A phenylalanine lodged between two cysteines in a loop is the most distinctive residue at this site on the target, a zinc ribbon domain-containing protein. Nothing here was measured: all structures and binding effects were predicted by computation.

Target: MSHRYVGPAEIRAAVRPGAGGRAIGSPADLDAWVTERGKAEAREPYTFVVDLEGRLRLAPRRSEHVACAGGRPVPAAGEMAFGRASGQWTAHEISNQSTGYCPDLTSWHAVARALETAGVGHPGRFTHEVVFRRCERCRECSVVREGEFVCVFCGSDLPVEWNVDS

Starting 68-residue minibinder: RVTFSVGDQVYARRGDRRHDAEVVEAEPDRLFLRVVKTGRIAVGLRDNGKFHLYPAPPQPFDLYLINQ

Predicted structure:
């Protein structure tokens, strides 16, 4: 599944040609990325996407996901932080938190494959999950809390399947 | 850089749309807001240095304190 950009059009329009996050295909790539950013930056989550080629791409924390994606649709987007122990990298904080793409939790499969391809360990799930749904009655987008599929703005039932781009 | 605390009365605005709410939990990257109209909890997520009350884009709401 790929997620279309659903954020403000002017932000997408500002993405420069050739822009995009740094592709991470190996532990050495991740090591270089973290080294370039410095220790203080390494402790907070970076912006990430998984691109249409299935590669993990990183950008500085608090960057626009659409810029990290080069303006393209993405299989996954969120925030990710890494730690290194015994010579191995692990992604120990991973979210699907991106208001620009509102990715479904099923995007985890794309994240896991991208991390495994890059030789980076992971906990097998998002460590911070956001459930996005669009209300079919009032058309506002809601975050589902505690399994309650009800629109917080109008009280109508929310779909059980992801529908943000509908 | 507005800081929100539990108990703050806020409103979320997108053009002419407005939703009044109260902050009931505050975390570094997200807020939990009770929407006045429905009594239900919405999540305000920090993105790119500002809080957005869902719904998510393409038309995020910006959060403001109600009064002083």
């Amino acid at each position: 599944m790929s997620h279309r950009y659903v954020g403000p059009a002017e932000i997408r329009a500002a993405v420069r040609p050739g822009a995009g996050g740094r592709a991470i295909g190996s532990p050495a790539d991740l090591d270089a990325w973290v080294t370039e950013r410095g220790k203080a930056e390494a402790r907070e989550p970076y912006t990430f996407v998984v691109d249409l080629e299935g590669r993990l791409r990183l950008a500085p924390r608090r960057s626009e996901h659409v810029a990290c994606a080069g303006g393209r649709p993405v299989p996954a987007a969120g925030e990710m932080a890494f730690g290194r122990a015994s010579g191995q990298w692990t992604a120990h904080e991973i979210s699907n938190q991106s208001t620009g793409y509102c990715p479904d939790l099923t995007s985890w499969h794309a994240v896991a494959r991208a991390l495994e391809t890059a030789g980076v360990g992971h906990p097998g799930r998002f460590t911070h999950e956001v459930v996005f749904r669009r209300c079919e009655r009032c058309r506002e987008c809601s975050v589902v809390r505690e399994g309650e599929f009800v629109c917080v703005f109008c009280g109508s039932d929310l779909p059980v399947e992801w529908n943000v781009d509908s | 850089r507005v800081t929100f605390s539990v108990g703050d009365q806020v409103y979320a605005r997108r053009g002419d749309r407005r939703h009044d709410a109260e902050v009931v939990e505050a975390e570094p990257d997200r807020l939990f807001l009770r929407v006045v109209k429905t009594g239900r909890i919405a999540v305000g997520l920090r993105d790119n240095g500002k809080f957005h009350l869902y719904p998510a884009p393409p038309q995020p709401f910006d959060l403001y304190l109600i009064n002083q």

That phenylalanine, target F153, initially touched binder H19, T38, L53 and P55. Binder R14 and R17 formed salt bridges with target E140, and binder R40 with target E148. Each mutant was made from the baseline, meaning the best design so far.

The first mutant combined D29A, F32K and T38V. D29 had grazed target Q97, F32 lay against target R145, and T38 hydrogen-bonded to the target's V152 backbone while touching V152, F153 and C154. Checked in silico, it looked like a downgrade, with no reliable pose. Valine lacks threonine's hydrogen-bonding hydroxyl, which may have contributed.

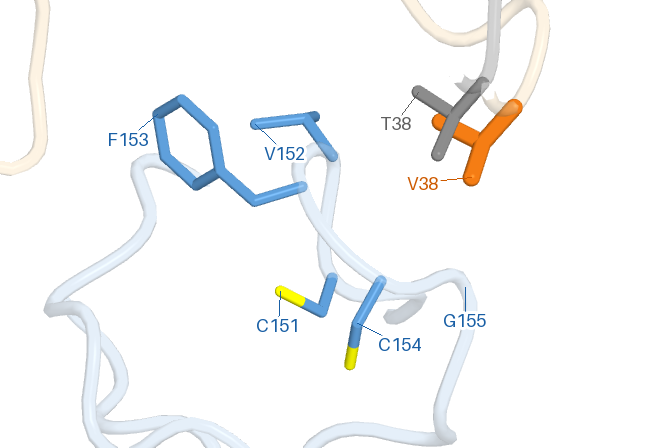
T38V beside target V152, F153 and C154, with the old side chain gray, the new one orange and target residues blue. Each close-up shows one of several predicted models, with close polar atoms joined by dashes; the description keeps to bonds found in a majority of the models.

Next came R30L, T38Y and P58I. R30 had rested on target H128, T38 held the target's V152 loop, and P58 skimmed target V6 to P8. The model estimated that the trio diminished binding. It could not place the binder confidently; tyrosine may have been too bulky at position 38.

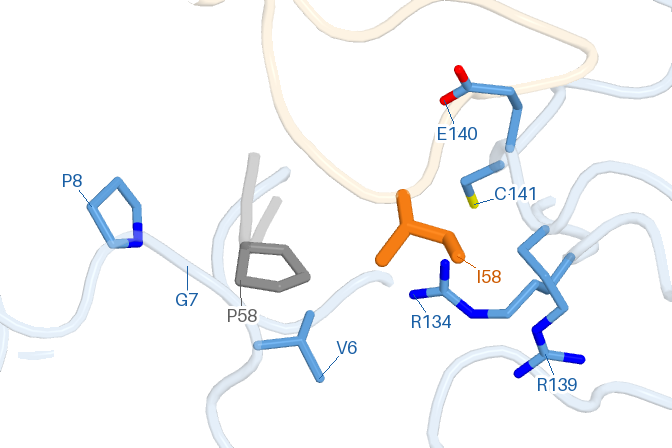
P58I laid onto the earlier pose, near target V6, G7 and P8.

R17K, H19Y and P58G changed a salt bridge partner of target E140, a neighbor of target F153 and that same proline. With these introduced, predicted affinity rose, and the mutant became the baseline. K17 kept the bridge, Y19 lay on target F153, and G58 brushed target V6 to A9. Better aromatic packing or a freer backbone could explain the gain.

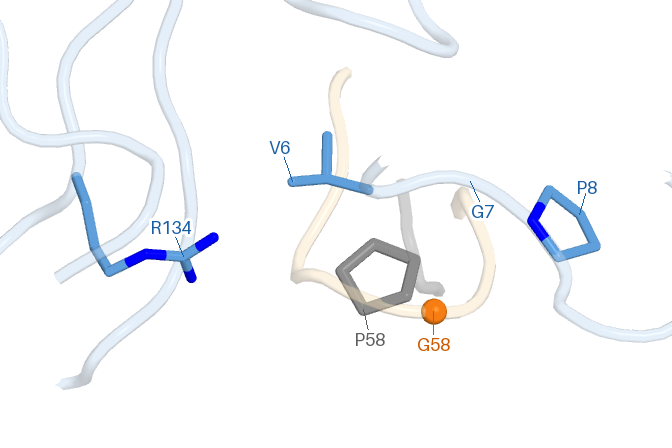
P58G near target V6, G7, P8 and R134.

P57S replaced a loop proline that by then leaned on target R134. The computed outcome for target engagement was a large improvement, and S57 was carried forward. In a shifted pose, it hydrogen-bonded to the backbones of target V6 and T99 and touched target C141. Binder K17 gained a bond to the target's C138 backbone, while contacts with target H128 and R145 fell away. Serine offers hydrogen-bond donors and flexibility that proline lacks, which probably allowed the new fit.

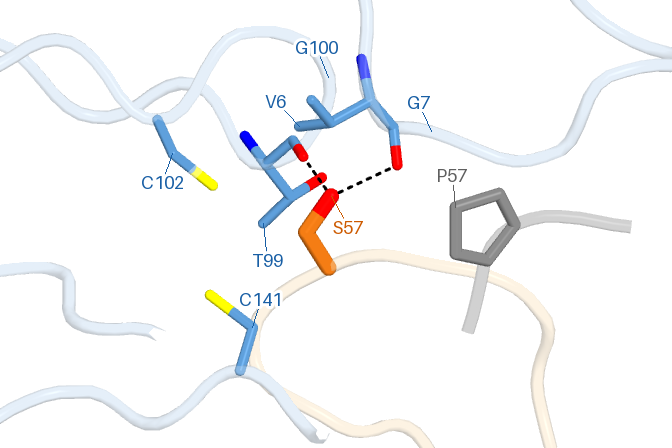
P57S near target V6, T99 and C141, with the old binder laid onto the new pose.

K37E, A42M and L53F came together. K37 had touched target C154, A42 grazed target V152 and F153, and L53 sat on that phenylalanine. Carrying them, the binder was predicted to be badly impaired against the baseline. M42 reached target V152 and F153, but E37 and F53 had no lasting contacts, and binder A56 lost its backbone bond to target C141. The larger side chains may have forced the accompanying pose shift.

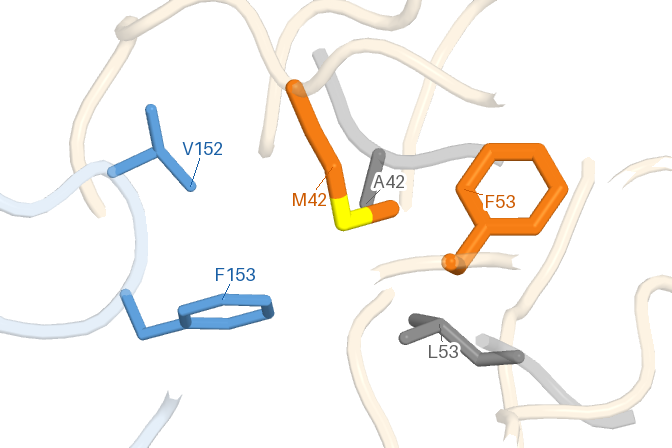
A42M and L53F beside target V152 and F153.

R14A, R40A and L53I altered the arginines paired with target E140 and E148 and the leucine on target F153. Modelled outcome: a strongly destabilized complex. No dependable pose emerged, plausibly because two salt bridges were removed at once.

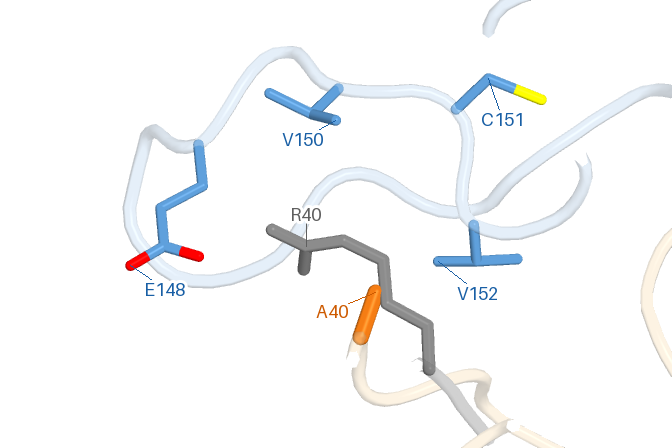
R40A near target E148, V150 and V152.

A26E changed a strand 2 residue with no persistent target contact. In silico, it looked like a major downgrade. E26 made no steady contact either, yet the pose moved and the binder lost packing against target C154, F153 and S142. Local contacts do not explain why.

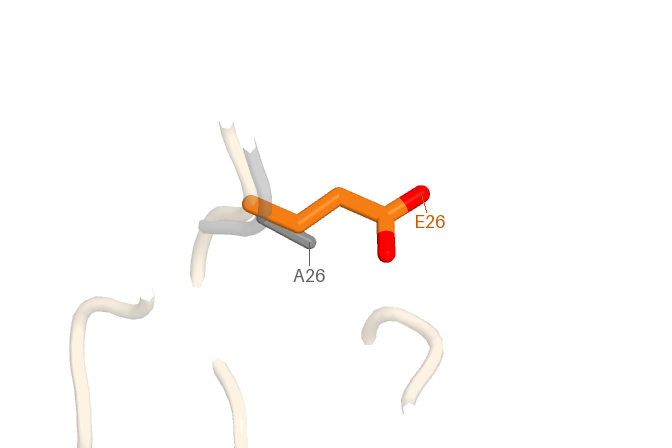
A26E with the old binder laid onto the new pose and no target residue close enough to draw.

Q59F replaced a strand 6 glutamine that touched target P8 and hydrogen-bonded to target E10. The model estimated sharply diminished binding. F59 still met target P8, but the binder shifted back toward target R145, losing contacts with target C138, F153 and C154. Glutamine's polar tip may have helped hold the pose.

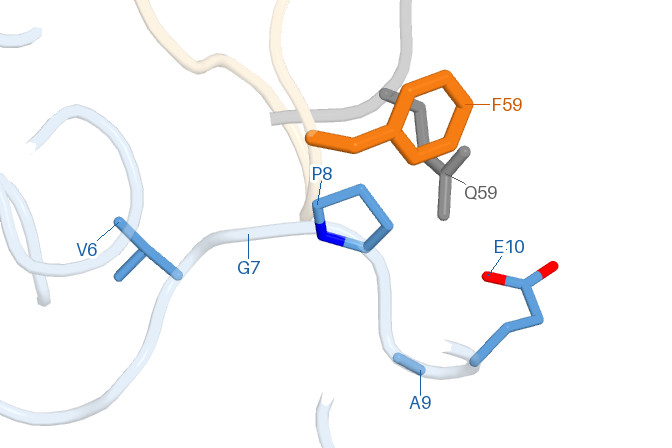
Q59F beside target P8 and E10.

R14K, Y19N and K37M changed residues that contacted target E140, F153 and C154, respectively. With all three introduced, predicted affinity fell steeply. The binder had no convincing placement, and losing the aromatic ring against target F153 was one possible cause.

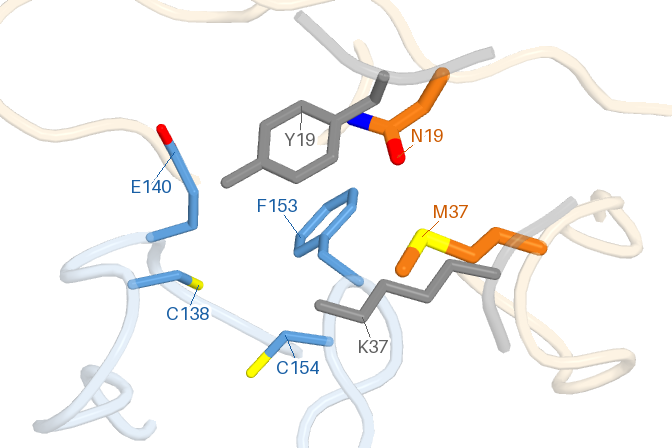
Y19N and K37M near target E140, F153 and C154.

V35N, L53G and Q59M followed. V35 had lightly touched target V152 and F153, L53 lay on the latter, and Q59 met target P8 and E10. The predicted result for engagement was a heavy loss, without a trustworthy pose. Stripping two hydrophobic side chains and a hydrogen-bonding amide could have hurt both fold and interface.

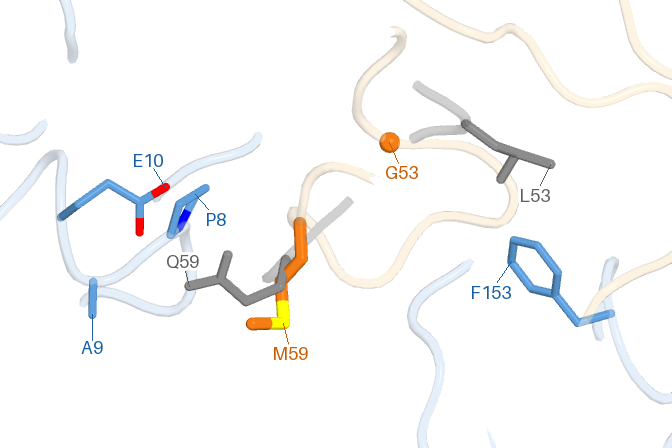
Q59M and L53G laid onto the earlier pose, near target P8, E10 and F153.

P55N swapped out a strand 5 proline resting on target F153. Carrying it, the binder was computed to bind far more weakly than the baseline. The pose shifted, N55's backbone bonded to target R134, and the bonds from binder K17 to target C138 and binder A56 to target C141 disappeared. In this background, proline may have kept the neighboring loop aligned.

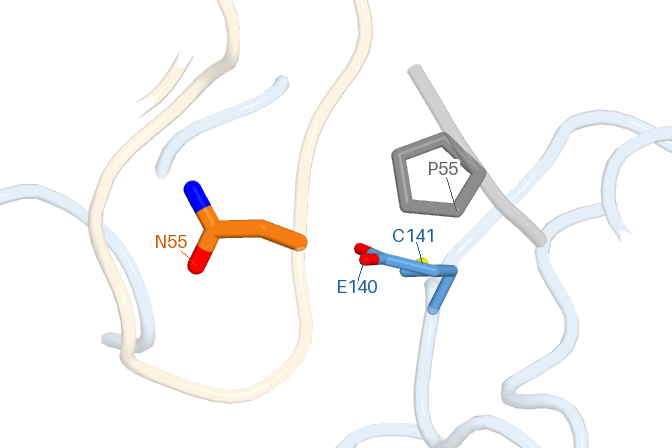
P55N near target E140 and C141, with the old binder laid onto the new pose.

R40I replaced the strand 4 arginine that bridged to target E148 and lay across target V150 and V152. The predicted outcome was a much less stable complex. I40 kept both valine contacts but not the salt bridge, suggesting that packing could not stand in for the charge.

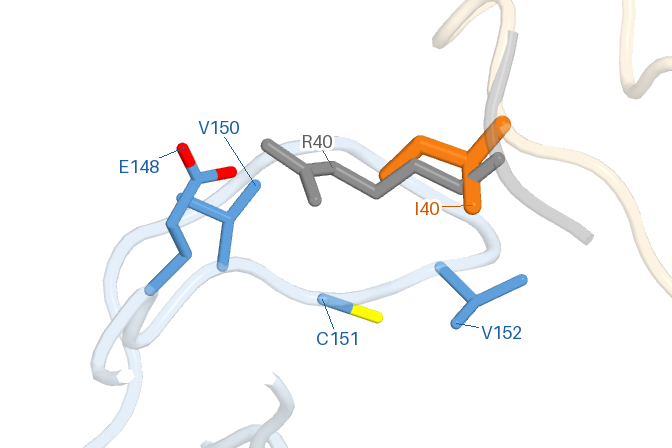
R40I beside target E148, V150 and V152.

T38F, I41L and Q59H altered the threonine bonded to target V152, an isoleucine grazing that valine, and the glutamine bonded to target E10. Checked computationally, this looked like a severe downgrade, with no settled pose. Phenylalanine cannot make threonine's hydrogen bond, though the other substitutions may share the blame.

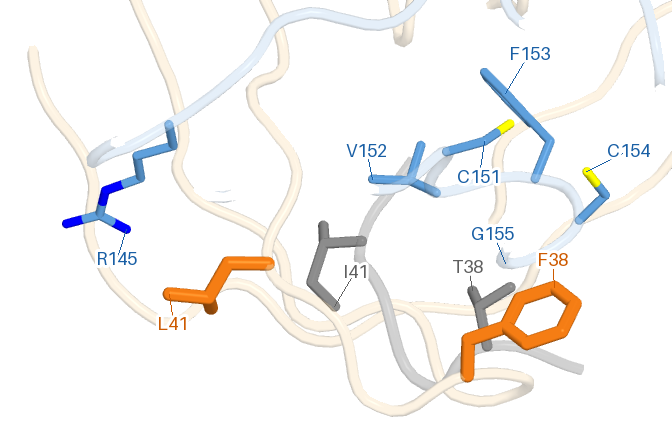
T38F and I41L near target R145, V152, F153 and C154.

R14K alone changed the strand 1 partner of target E140. By the model's estimate, it reduced binding. K14 still formed the salt bridge, so arginine's reach or its broader hydrogen-bonding head probably mattered beyond charge.

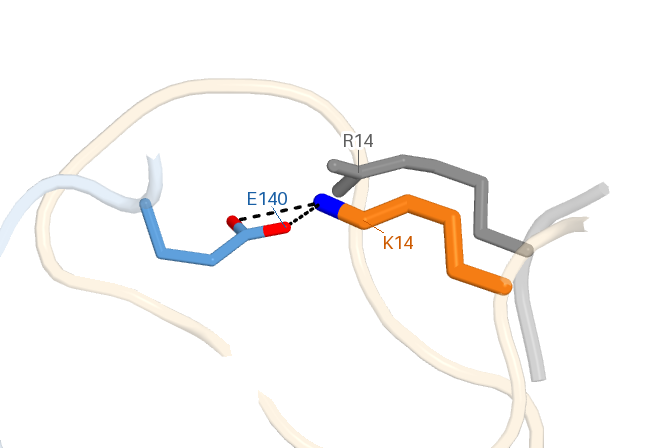
R14K beside target E140.

Another mutant combined R14S, A56L and I66E. R14 had paired with target E140, A56 bonded backbone to backbone with target C141 and touched target S142, and I66 had no regular partner. With these in place, expected affinity dropped sharply. No pose was reliable; serine could not supply the salt bridge, and leucine may have crowded the backbone pairing.

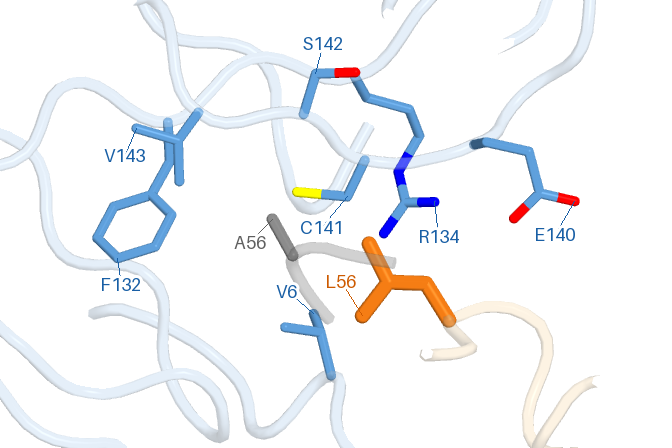
A56L laid onto the earlier pose, near target C141 and S142.

R14A, R40E and F61Y changed both bridging arginines and a phenylalanine lying against target E140. The modelled effect on engagement was a large loss, leaving the binder's position uncertain. Besides the missing bridges, E40 would likely repel target E148.

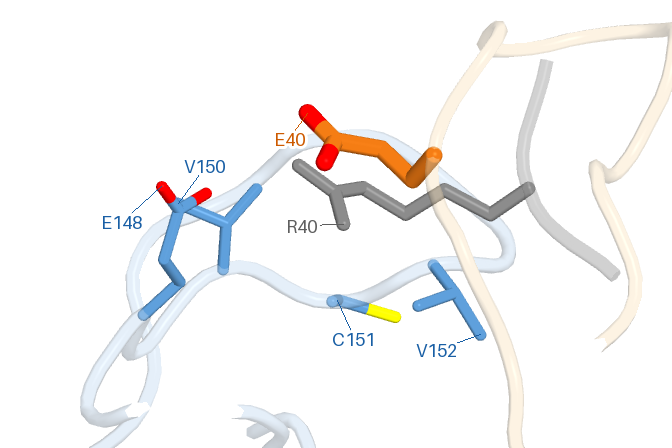
R40E near target E148, V150 and V152.

V35S replaced the strand 3 valine at the fringe of target V152 and F153. Relative to the baseline, predicted binding was greatly impaired, and no credible pose remained. So light a contact hardly explains that; valine may also have supported the strand leading into the binder's T38 loop.

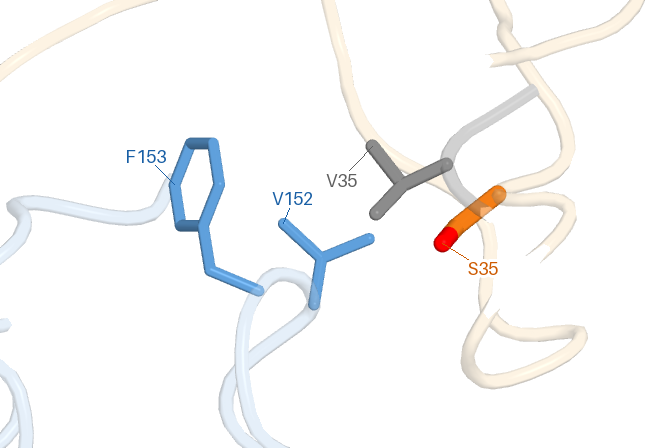
V35S beside target V152 and F153.

A42V, D47E and P55N arrived together. A42 had brushed target V152 and F153, D47 had no stable contact, and P55 sat on target F153. Predicted outcome: a more stable complex, which became the baseline. V42 packed against target V152, N55 hydrogen-bonded to target E140 while touching target F153, and E47 stayed unengaged. Binder L53 left target F153, and binder S57 lost its bond to target T99. Since P55N alone had fared badly, its effect apparently depended on its companions, perhaps through V42 steadying the pose.

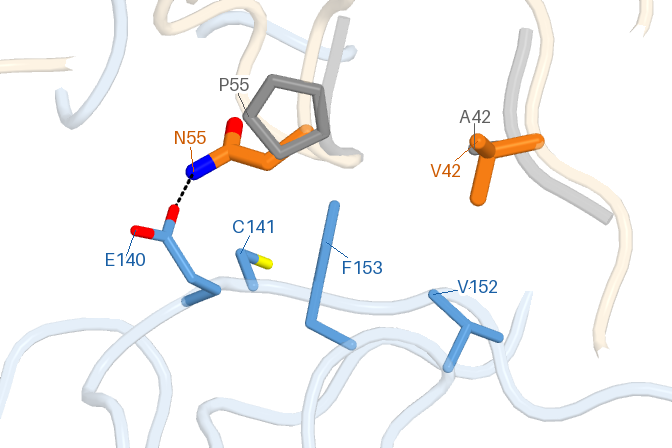
P55N and A42V near target E140, C141, V152 and F153.

That mutant was the best overall, predicted to bind far better than the start, with a confidently modelled interface. It carried R17K, H19Y, A42V, D47E, P55N, P57S and P58G.

Final sequence: RVTFSVGDQVYARRGDKRYDAEVVEAEPDRLFLRVVKTGRIVVGLRENGKFHLYNASGQPFDLYLINQ

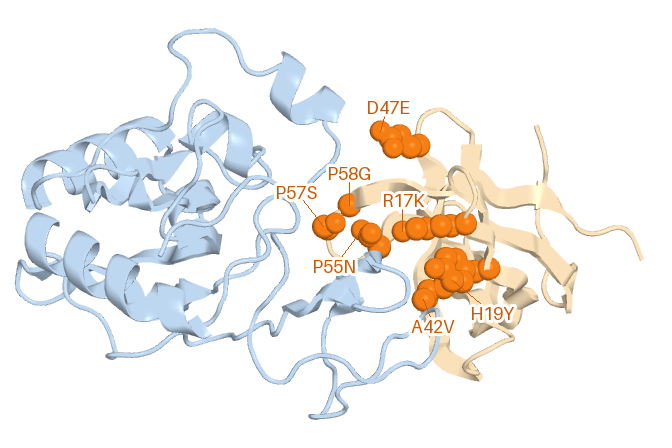
The final complex, with the target pale blue, the binder pale orange and side chains that differ from the start as orange spheres.

For this target, the predictions favor positive charges flanking a compact hydrophobic patch. Binder R14 and K17 meet target E140, and binder R40 meets target E148, with single substitutions supporting arginine at both 14 and 40. Binder Y19, V35, V42 and F61 cover target V152 and F153, while T38 bonds to that loop's backbone. Along target C141 and V6, the favored binder residues are small ones at 56 to 58, especially S57, followed by a hydrogen-bonding glutamine at 59.

The predictions argue against removing either salt-bridging arginine, making position 35 polar, or placing glutamate at 26. Bulk at 38 or 56 also looks risky, although it was only tried in combinations, and asparagine at 55 was favored only alongside V42 and E47.